The target is a nitroreductase family deazaflavin-dependent oxidoreductase from Actinomycetes.

Target sequence: MSFHKIPNGTRGGRPMPSNPLTHLMMRGMQRLHRWQGDRFQGMDLLYLTTIGAQSGQERHVTISRVADGDGWLVAASYAGAVKNPAWYNNVAAHPDRVWVEFGGEKFRVNVEQLEGEARERAWQKMGTAVPRYFGYEQKTDRTIPVLRLTRATQ

Starting nanobody, numbered consecutively along its chain: EVQLVESGGGVVQPGGSLRLSCAASGFTFSLYFMYWYRQAAGIERELIASITPVGLTAYVDSVKGRFTISRDNSENTMYLQMNSLRAEDTGLYYCASAEIDPGGLTEGSILYWGQGTLVTVSS

Predicted starting complex, target first:
Amino acid sequence: MSFHKIPNGTRGGRPMPSNPLTHLMMRGMQRLHRWQGDRFQGMDLLYLTTIGAQSGQERHVTISRVADGDGWLVAASYAGAVKNPAWYNNVAAHPDRVWVEFGGEKFRVNVEQLEGEARERAWQKMGTAVPRYFGYEQKTDRTIPVLRLTRATQ
Amino acid sequence: EVQLVESGGGVVQPGGSLRLSCAASGFTFSLYFMYWYRQAAGIERELIASITPVGLTAYVDSVKGRFTISRDNSENTMYLQMNSLRAEDTGLYYCASAEIDPGGLTEGSILYWGQGTLVTVSS
Repeated sequence: MSFHKIPNGTRGGRPMPSNPLTHLMMRGMQRLHRWQGDRFQGMDLLYLTTIGAQSGQERHVTISRVADGDGWLVAASYAGAVKNPAWYNNVAAHPDRVWVEFGGEKFRVNVEQLEGEARERAWQKMGTAVPRYFGYEQKTDRTIPVLRLTRATQ
Repeated sequence: EVQLVESGGGVVQPGGSLRLSCAASGFTFSLYFMYWYRQAAGIERELIASITPVGLTAYVDSVKGRFTISRDNSENTMYLQMNSLRAEDTGLYYCASAEIDPGGLTEGSILYWGQGTLVTVSS
């Protein structure tokens, strides 16, 4: 099954330029989050591993997770930016090579991109748990991708 | 509406000290990464110090040991204590903030900027 990549928008914020100092801070924050039980300011977190769409190398990002039955909801919000974040592009390129980690366990996940009514229900659930998502929706004309992750049997 | 207002700049002799403040409004300060940038005449704006929402800090080598970034989340204010100032520290100092995005913490965040405060180090 091919992964249908949601396109970038035409309006929205611009990403912060890459900087070695910011990268160092991100690594320090990740260690702190793990020490604090994979939570930050009322959000439950997971550590996502993806395969770089261009580089083919493992890439790591920390994102909020919202429990949903036997799975977890995540969103490619990018703070309401006009473009999709790199991790979403990586998932779109390699949807069968995605891992999550939290609670001291790392495992591969199946990735389902939610659409239509399923996406809308999930979006409302996510925005109720993490209200910032609704604010991001107002900043951009990009349809923010919503993914449901479930533990893979293999 | 996001607003960042710097203050505390001025003229100081080499070896002197200044403390800059950045008052923030229009967002939940405790959820944001905060930064100090500086810009000398004819040079691009450079990141010099950063502080996470929980107080973890990082500095470029040219200011490490002399400058201290800090934040007071209860007063929505960030600070830069500048000690042992040198002539090359002269420039316009900008406060900047980046929102923590639950869909990717600090990955390509959007920056908001203050107007800047001038620091002049002259003998």

All structures and binding effects here are model predictions, and experiments might show something different.

The first round makes the substitution T52A in the binder's CDR2, where Thr52 rests against Met25 and Met29 of a target helix. In terms of predicted binding, T52A is neither a gain nor a loss relative to the starting design, which remains the parent sequence. Ala52 keeps only the contact with Met29, and binder Ser50 also loses touch with Met25. The threonine's hydroxyl and methyl groups therefore seem dispensable when removed together.

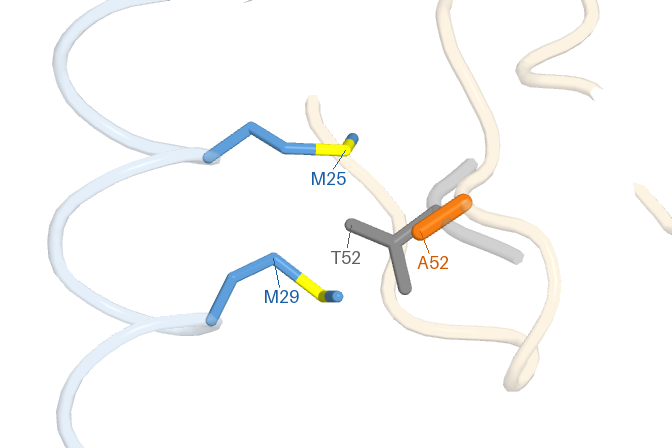
T52A beside target Met25 and Met29, with the old side chain in gray, the new one in orange and target residues in blue. These views use one predicted model apiece and draw its polar contacts as dashes; the text follows the consensus of the predictions, so the two can differ.

Round two brings L105F to CDR3. Leu105 lies against Thr62 and Ile63 of a target strand and shares a backbone hydrogen bond with Thr62. Against the parent sequence, L105F likely ties on binding, and it is not kept. The backbone bond survives and the ring reaches target His33, Phe40, Met43 and Leu45, but the Ile63 contact goes, as does the hydrogen bond from binder Glu99 to target Tyr136. The gains and losses may cancel.

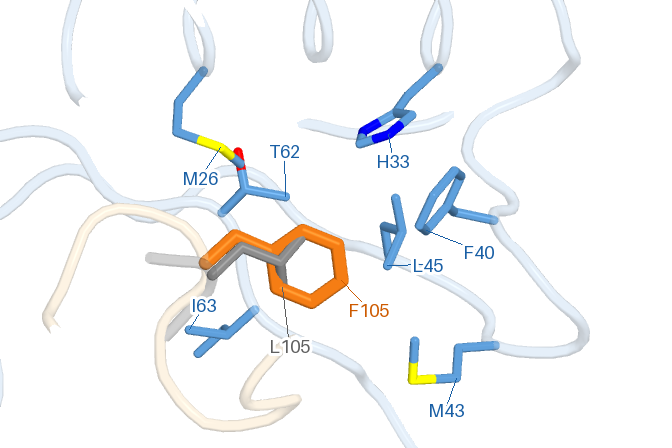
L105F with target His33, Phe40, Met43, Leu45, Thr62 and Ile63.

Round three tests A98L, at a CDR3 alanine that has no lasting contact with the target. This variant is predicted to bind more loosely than the parent sequence, so Ala98 stays. The new complex cannot be modelled reliably, and contacts offer no explanation. One possibility is that a larger side chain disturbs the base of the loop.

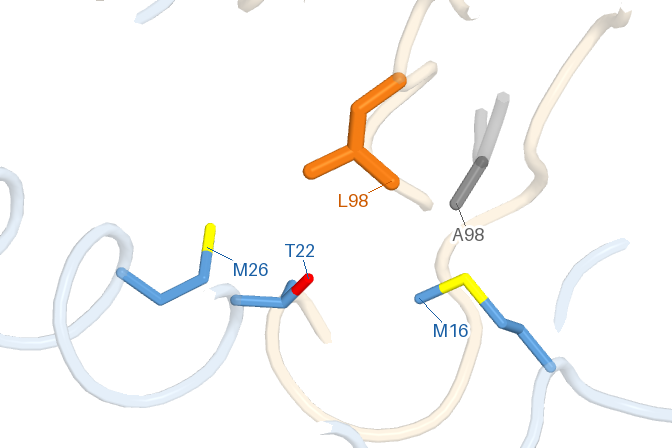
A98L with target Met16, Thr22 and Met26.

In round four, I110T replaces a CDR3 isoleucine that touches target Gly13 and Ala79. The substitution is likely a wash for predicted binding, and Ile110 is retained. Threonine only grazes Gly13, Arg14 and Ala79 in the target's loops, which suggests that close packing here adds little in this particular parent sequence.

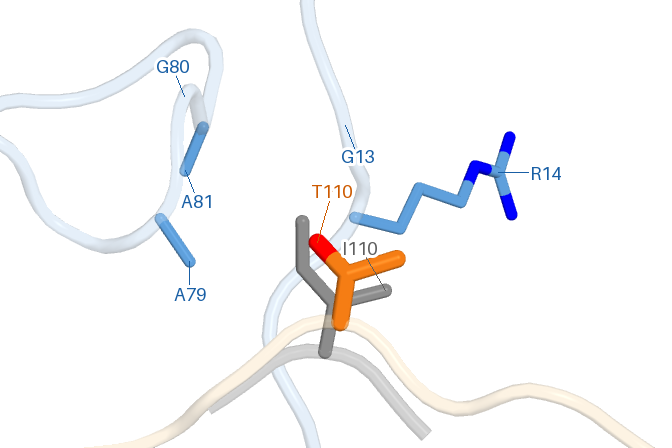
I110T near target Gly13, Arg14 and Ala79.

Round five combines Y35S in CDR1 with T106S and G108E in CDR3. Tyr35 lies against target Met16 and Met25, Thr106 meets target Met26, and Gly108 brushes target Pro15, Met16 and Tyr78. With the parent sequence as the baseline, the combination lowers computed affinity and is dropped. No dependable structure emerges. The loss of an aromatic ring among methionines could be costly, as could a charged side chain in place of glycine, but the effects cannot be separated.

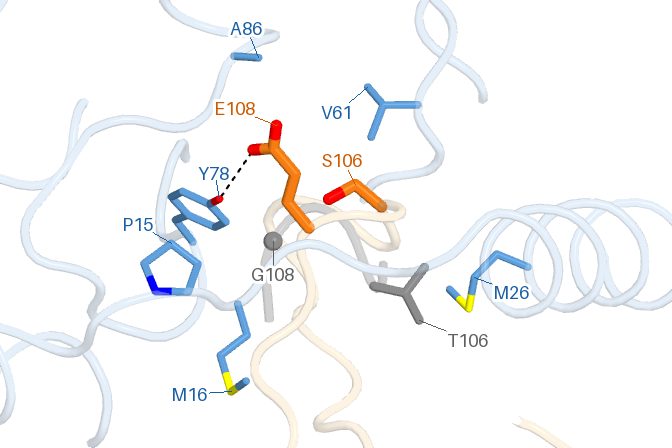
T106S and G108E with target Pro15, Met16, Met26, Val61 and Tyr78.

Round six changes each CDR, with L31N, A58V and S109G. Leu31 contacts target Gln41 and Arg132, Ala58 touches target Leu21, and Ser109 pairs its backbone with that of target Met16. After these substitutions, the binder is expected to show a large gain in affinity, and it becomes the parent sequence.

Val58 now spans target Leu21, Leu24 and Met25, Asn31 retains only Arg132, and Gly109 preserves the backbone bond. Binder Pro102, Leu105 and Thr106 add contacts with target Arg132, Phe40 and Thr62, respectively. Fuller coverage of the nonpolar helix face by valine is a plausible contribution, as is a loop that settles more easily around glycine, though no single substitution can take the credit.

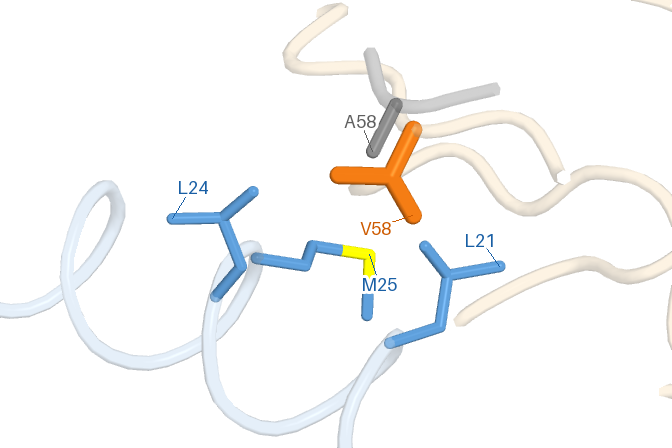
A58V beside target Leu21, Leu24 and Met25.

Round seven makes T106N. Thr106 at this stage touches target Met26 and Thr62 and hydrogen-bonds to the backbone of the latter. In terms of modelled binding, T106N is an improvement over the parent sequence, and it is carried forward. Asn106 lies against target Met26 and Val61 and bonds to the backbones of both His60 and Thr62. Its amide reaches farther than a threonine hydroxyl and has separate donor and acceptor groups, which probably suits the alternating carbonyl and NH groups of a strand edge.

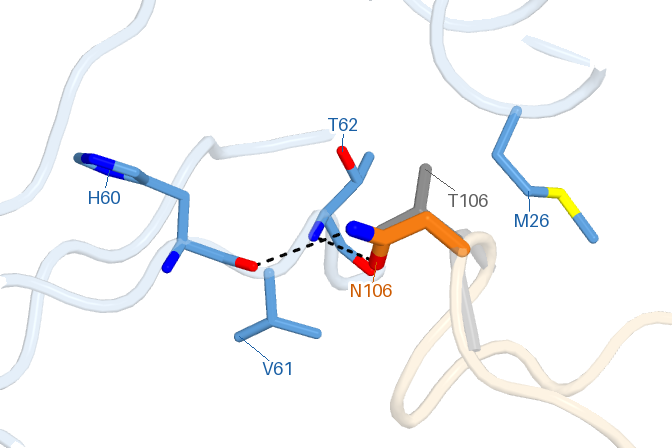
T106N with target Met26, His60, Val61 and Thr62.

In round eight, G109F puts a ring on the glycine whose backbone bonds to target Met16. Against the parent sequence, G109F likely loses on predicted binding by a wide margin, and glycine stays. The bond persists and the ring meets target Thr22 and Met26, while binder Leu47 parts from target Asn19. The added contacts may come at the price of crowding or strain, at a position that accommodates the much smaller serine and glycine.

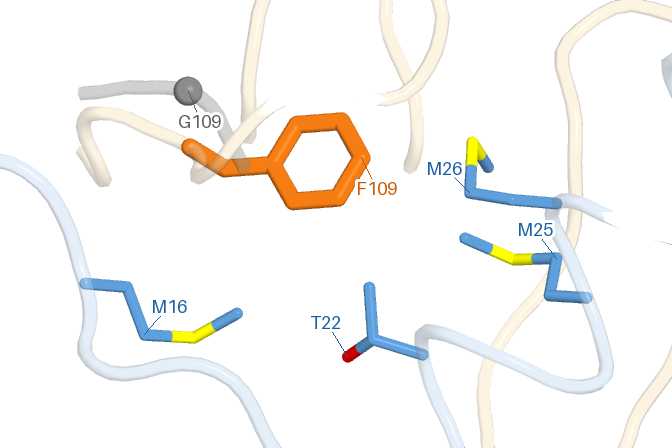
G109F with target Met16, Thr22, Met25 and Met26.

Round nine returns to I110T, with Ile110 now touching target Ala81 as well as Gly13 and Ala79. On this binder, the substitution is predicted to make binding much looser, and it is discarded. Thr110 holds only Gly13, and binder Asn31 loses target Arg132. The contrast with round four suggests that the intervening substitutions make the loop more reliant on isoleucine's packing. A neutral result need not transfer from one parent sequence to another.

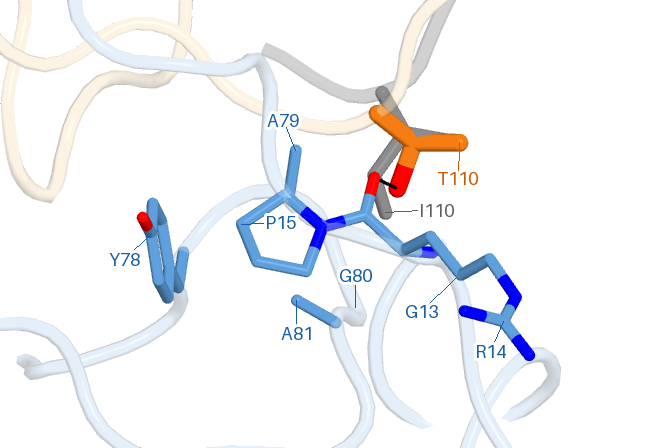
I110T among target Gly13, Arg14, Pro15, Ala79 and Ala81.

Round ten tests Y112F, which removes the hydroxyl from a CDR3 tyrosine that hydrogen-bonds to target Lys139. Y112F is likely a wash in computed binding, so the parent sequence stands. Phe112 makes only glancing contact with the lysine. The hydrogen bond is apparently worth little, perhaps because water can satisfy both partners about as well.

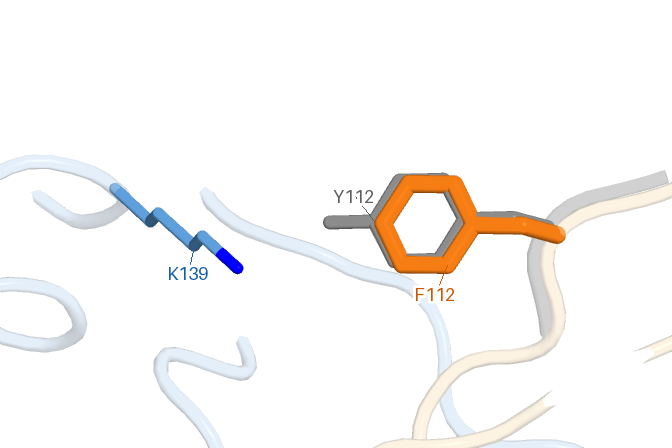
Y112F beside target Lys139.

Round eleven introduces L105R where Leu105 sits against target Leu45, Thr62 and Ile63, still paired with the Thr62 backbone. Taking the parent sequence as the baseline, L105R sharply lowers predicted affinity and is rejected. The arginine variant has no trustworthy placement on the target. A reasonable inference is that this largely nonpolar site, which accepts leucine or phenylalanine, cannot repay the cost of stripping water from a charged group.

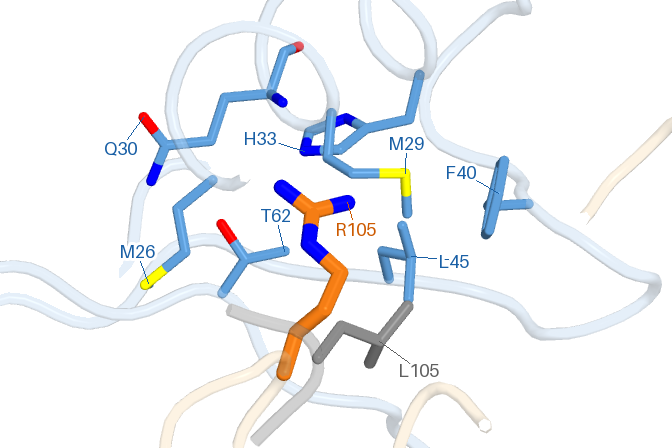
L105R with target Met26, Met29, His33, Phe40, Leu45 and Thr62.

In round twelve, G108W replaces a glycine that just skims target Tyr78. After G108W, the binder is expected to show a large loss in affinity, so Gly108 is kept. The tryptophan lies against target Met16 and Ser18, while binder Ile110 loses target Ala81. Glycine allows backbone angles that other residues resist, and the loop may need that freedom here. Round five, which includes G108E, fits this reading without proving it.

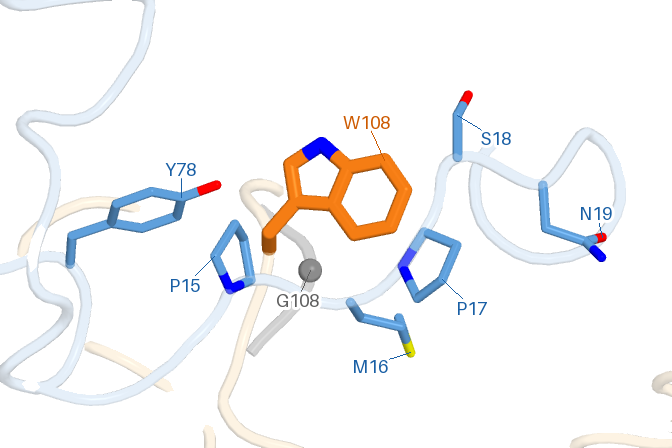
G108W near target Pro15, Met16, Ser18 and Tyr78.

Round thirteen makes V58L, lengthening the side chain that covers target Leu21, Leu24 and Met25. In terms of predicted binding, V58L is a long step backward from the parent sequence, and valine remains. Leucine meets the same residues, but contacts shift elsewhere: binder Phe33 and Glu107 gain target Met29 and Trp87, while binder Asn31 and Leu56 lose target Arg132 and Gly28. The longer side chain may alter how the binder sits on the helix.

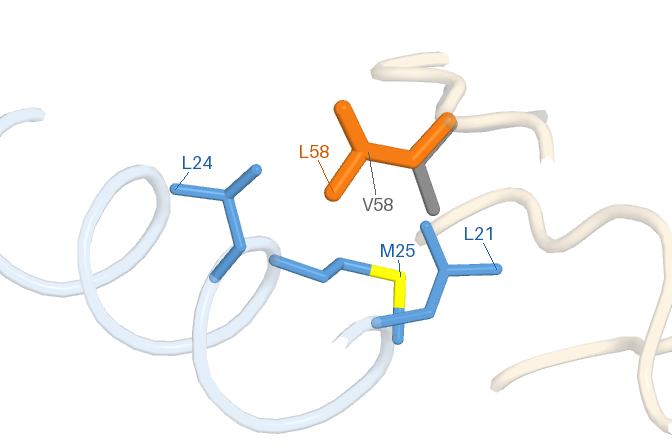
V58L against target Leu21, Leu24 and Met25.

Round fourteen places an acid in CDR1 with N31E, where Asn31 leans on target Arg132. This variant is predicted to bind far more loosely than the parent sequence and is set aside. Glu31 forms a salt bridge with Arg132, and binder Val54 gains target Phe40, so the contacts do not account for the result. An ion pair can cost more in lost hydration and mobility than it returns, which may be the case here.

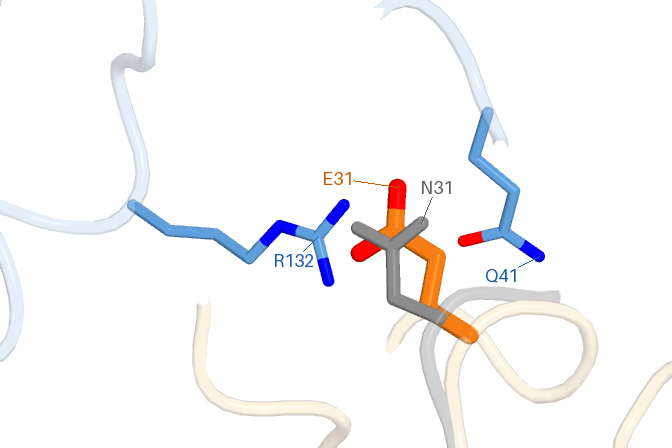
N31E with target Gln41 and Arg132.

Round fifteen tries I110Y at the isoleucine lying against target Gly13, Ala79 and Ala81. I110Y is likely a major setback for modelled binding and is not adopted. Tyrosine gives up Ala81, adds target Arg14, Pro15 and Lys139, and bonds to the Ala79 backbone. Elsewhere, hydrogen bonds disappear between binder Ser30 and target Gln41 and between binder Glu99 and target Tyr136. Making room for the ring seems to unsettle other parts of the interface.

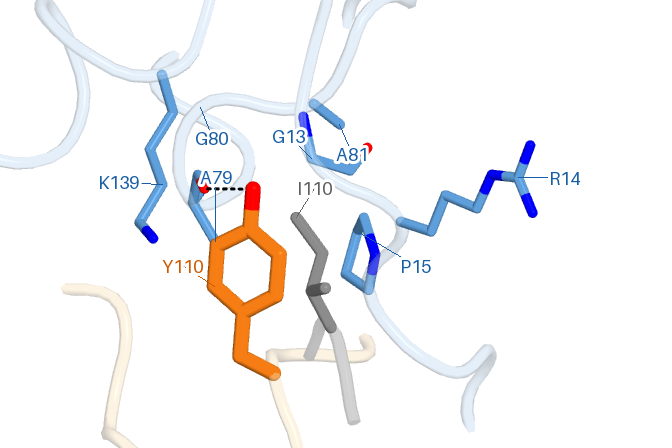
I110Y among target Gly13, Arg14, Pro15, Ala79 and Lys139.

In round sixteen, T52S removes a methyl group from the threonine facing target Met25 and Met29. With the parent sequence as the baseline, T52S raises predicted affinity, and it is carried forward. Ser52 keeps both methionine contacts. Binder Phe33 gains target Met29 and binder Val54 trades target Leu32 for Phe40, although binder Ser50 and Pro102 lose target Met25 and Met43. Serine may let its neighbors settle more comfortably while still reaching Met25, which alanine fails to do in the earlier parent sequence.

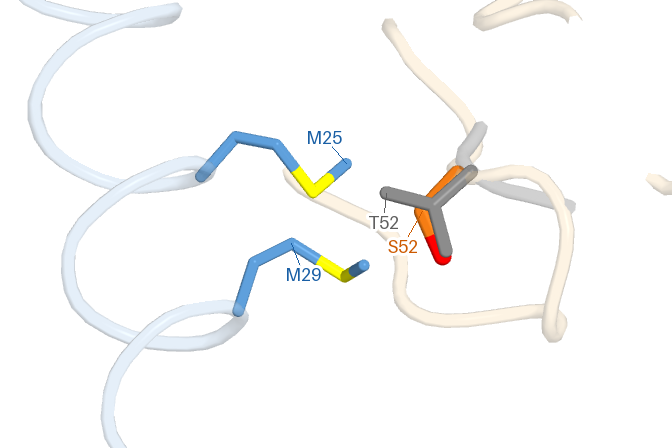
T52S beside target Met25 and Met29.

Round seventeen combines V58F, I100S and I110M. Val58 covers target Leu21, Leu24 and Met25, and Ile100 in CDR3 touches target Phe40 while its backbone bonds to Arg132 and Tyr136. Ile110 now contacts target Gly13, Arg14, Pro15, Ala79 and Ala81. Against the parent sequence, the combination likely loses heavily on computed binding, and none of it is kept.

Phe58 reaches no new partners. Ser100 retains the backbone bonds but exchanges Phe40 for a hydrogen bond to target Gln41, and Met110 touches only target Gly13 and Lys139. Excess bulk at 58 and poorer packing at 110 would agree with earlier rounds, but each substitution's share is unknown.

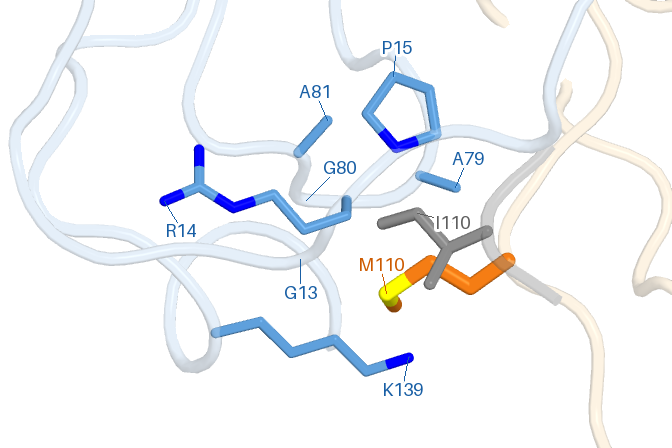
I110M with target Gly13, Arg14, Pro15, Ala79, Ala81 and Lys139.

Round eighteen makes L105Y at the leucine resting on target Leu45, Thr62 and Ile63. After L105Y, the binder is expected to show a loss in affinity relative to the parent sequence, so Leu105 stays. Tyrosine keeps its interactions with Thr62, touches target Met26 and hydrogen-bonds to target His33, but leaves Leu45 and Ile63. Since phenylalanine ties in an earlier parent sequence, the hydroxyl may be the liability, drawing the ring away from nonpolar partners.

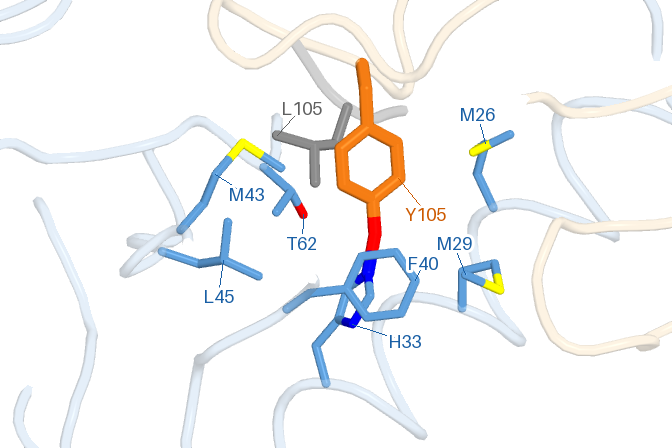
L105Y with target Met26, His33, Leu45 and Thr62.

The best design overall is that of round sixteen, which carries L31N, T52S, A58V, T106N and S109G and is predicted to bind far better than the starting nanobody.

Final sequence: EVQLVESGGGVVQPGGSLRLSCAASGFTFSNYFMYWYRQAAGIERELIASISPVGLTVYVDSVKGRFTISRDNSENTMYLQMNSLRAEDTGLYYCASAEIDPGGLNEGGILYWGQGTLVTVSS

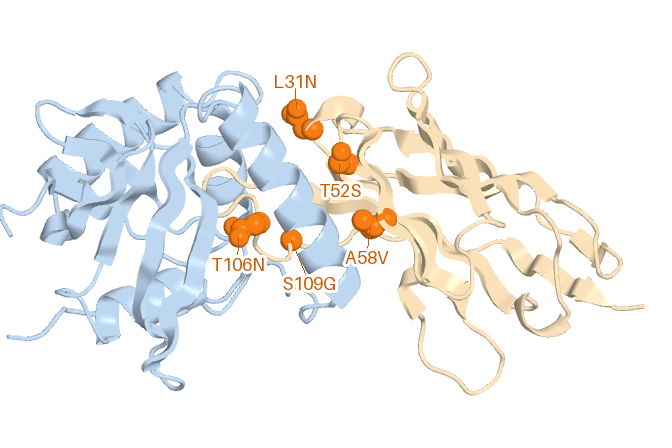
The whole final complex, with the target in pale blue, the binder in pale orange and side chains that differ from the start as orange spheres.

The predictions favor a binder whose CDR3 is held by hydrogen bonds, many of them involving backbone. Binder Glu99 and Ile100 engage target Arg132 and Tyr136, Asp101 bonds to the target loop from Ser77 to Ala79, Pro102 pairs with target Ser64, and Gly103 bonds to target Ser77 and Trp87. These positions are not varied singly, so their importance is inferred from the structure. Along the target strand, the favored binder residues are a nonpolar one at 105, leucine or perhaps phenylalanine, and asparagine at 106. The loop then does best with glycines at 108 and 109 and isoleucine at 110.

Against the target's helix of leucines and methionines, the predictions favor a close fit of modest side chains, with binder Ser52 and Val58 working alongside Phe33, Val54 and Leu56. They disfavor anything larger than valine at 58, aromatic bulk at 108 through 110, threonine at 110 in the improved binder, arginine or tyrosine at 105, and glutamate at 31. On this target, an added contact or even a salt bridge appears to count for less than preserving the fit of the surrounding loops.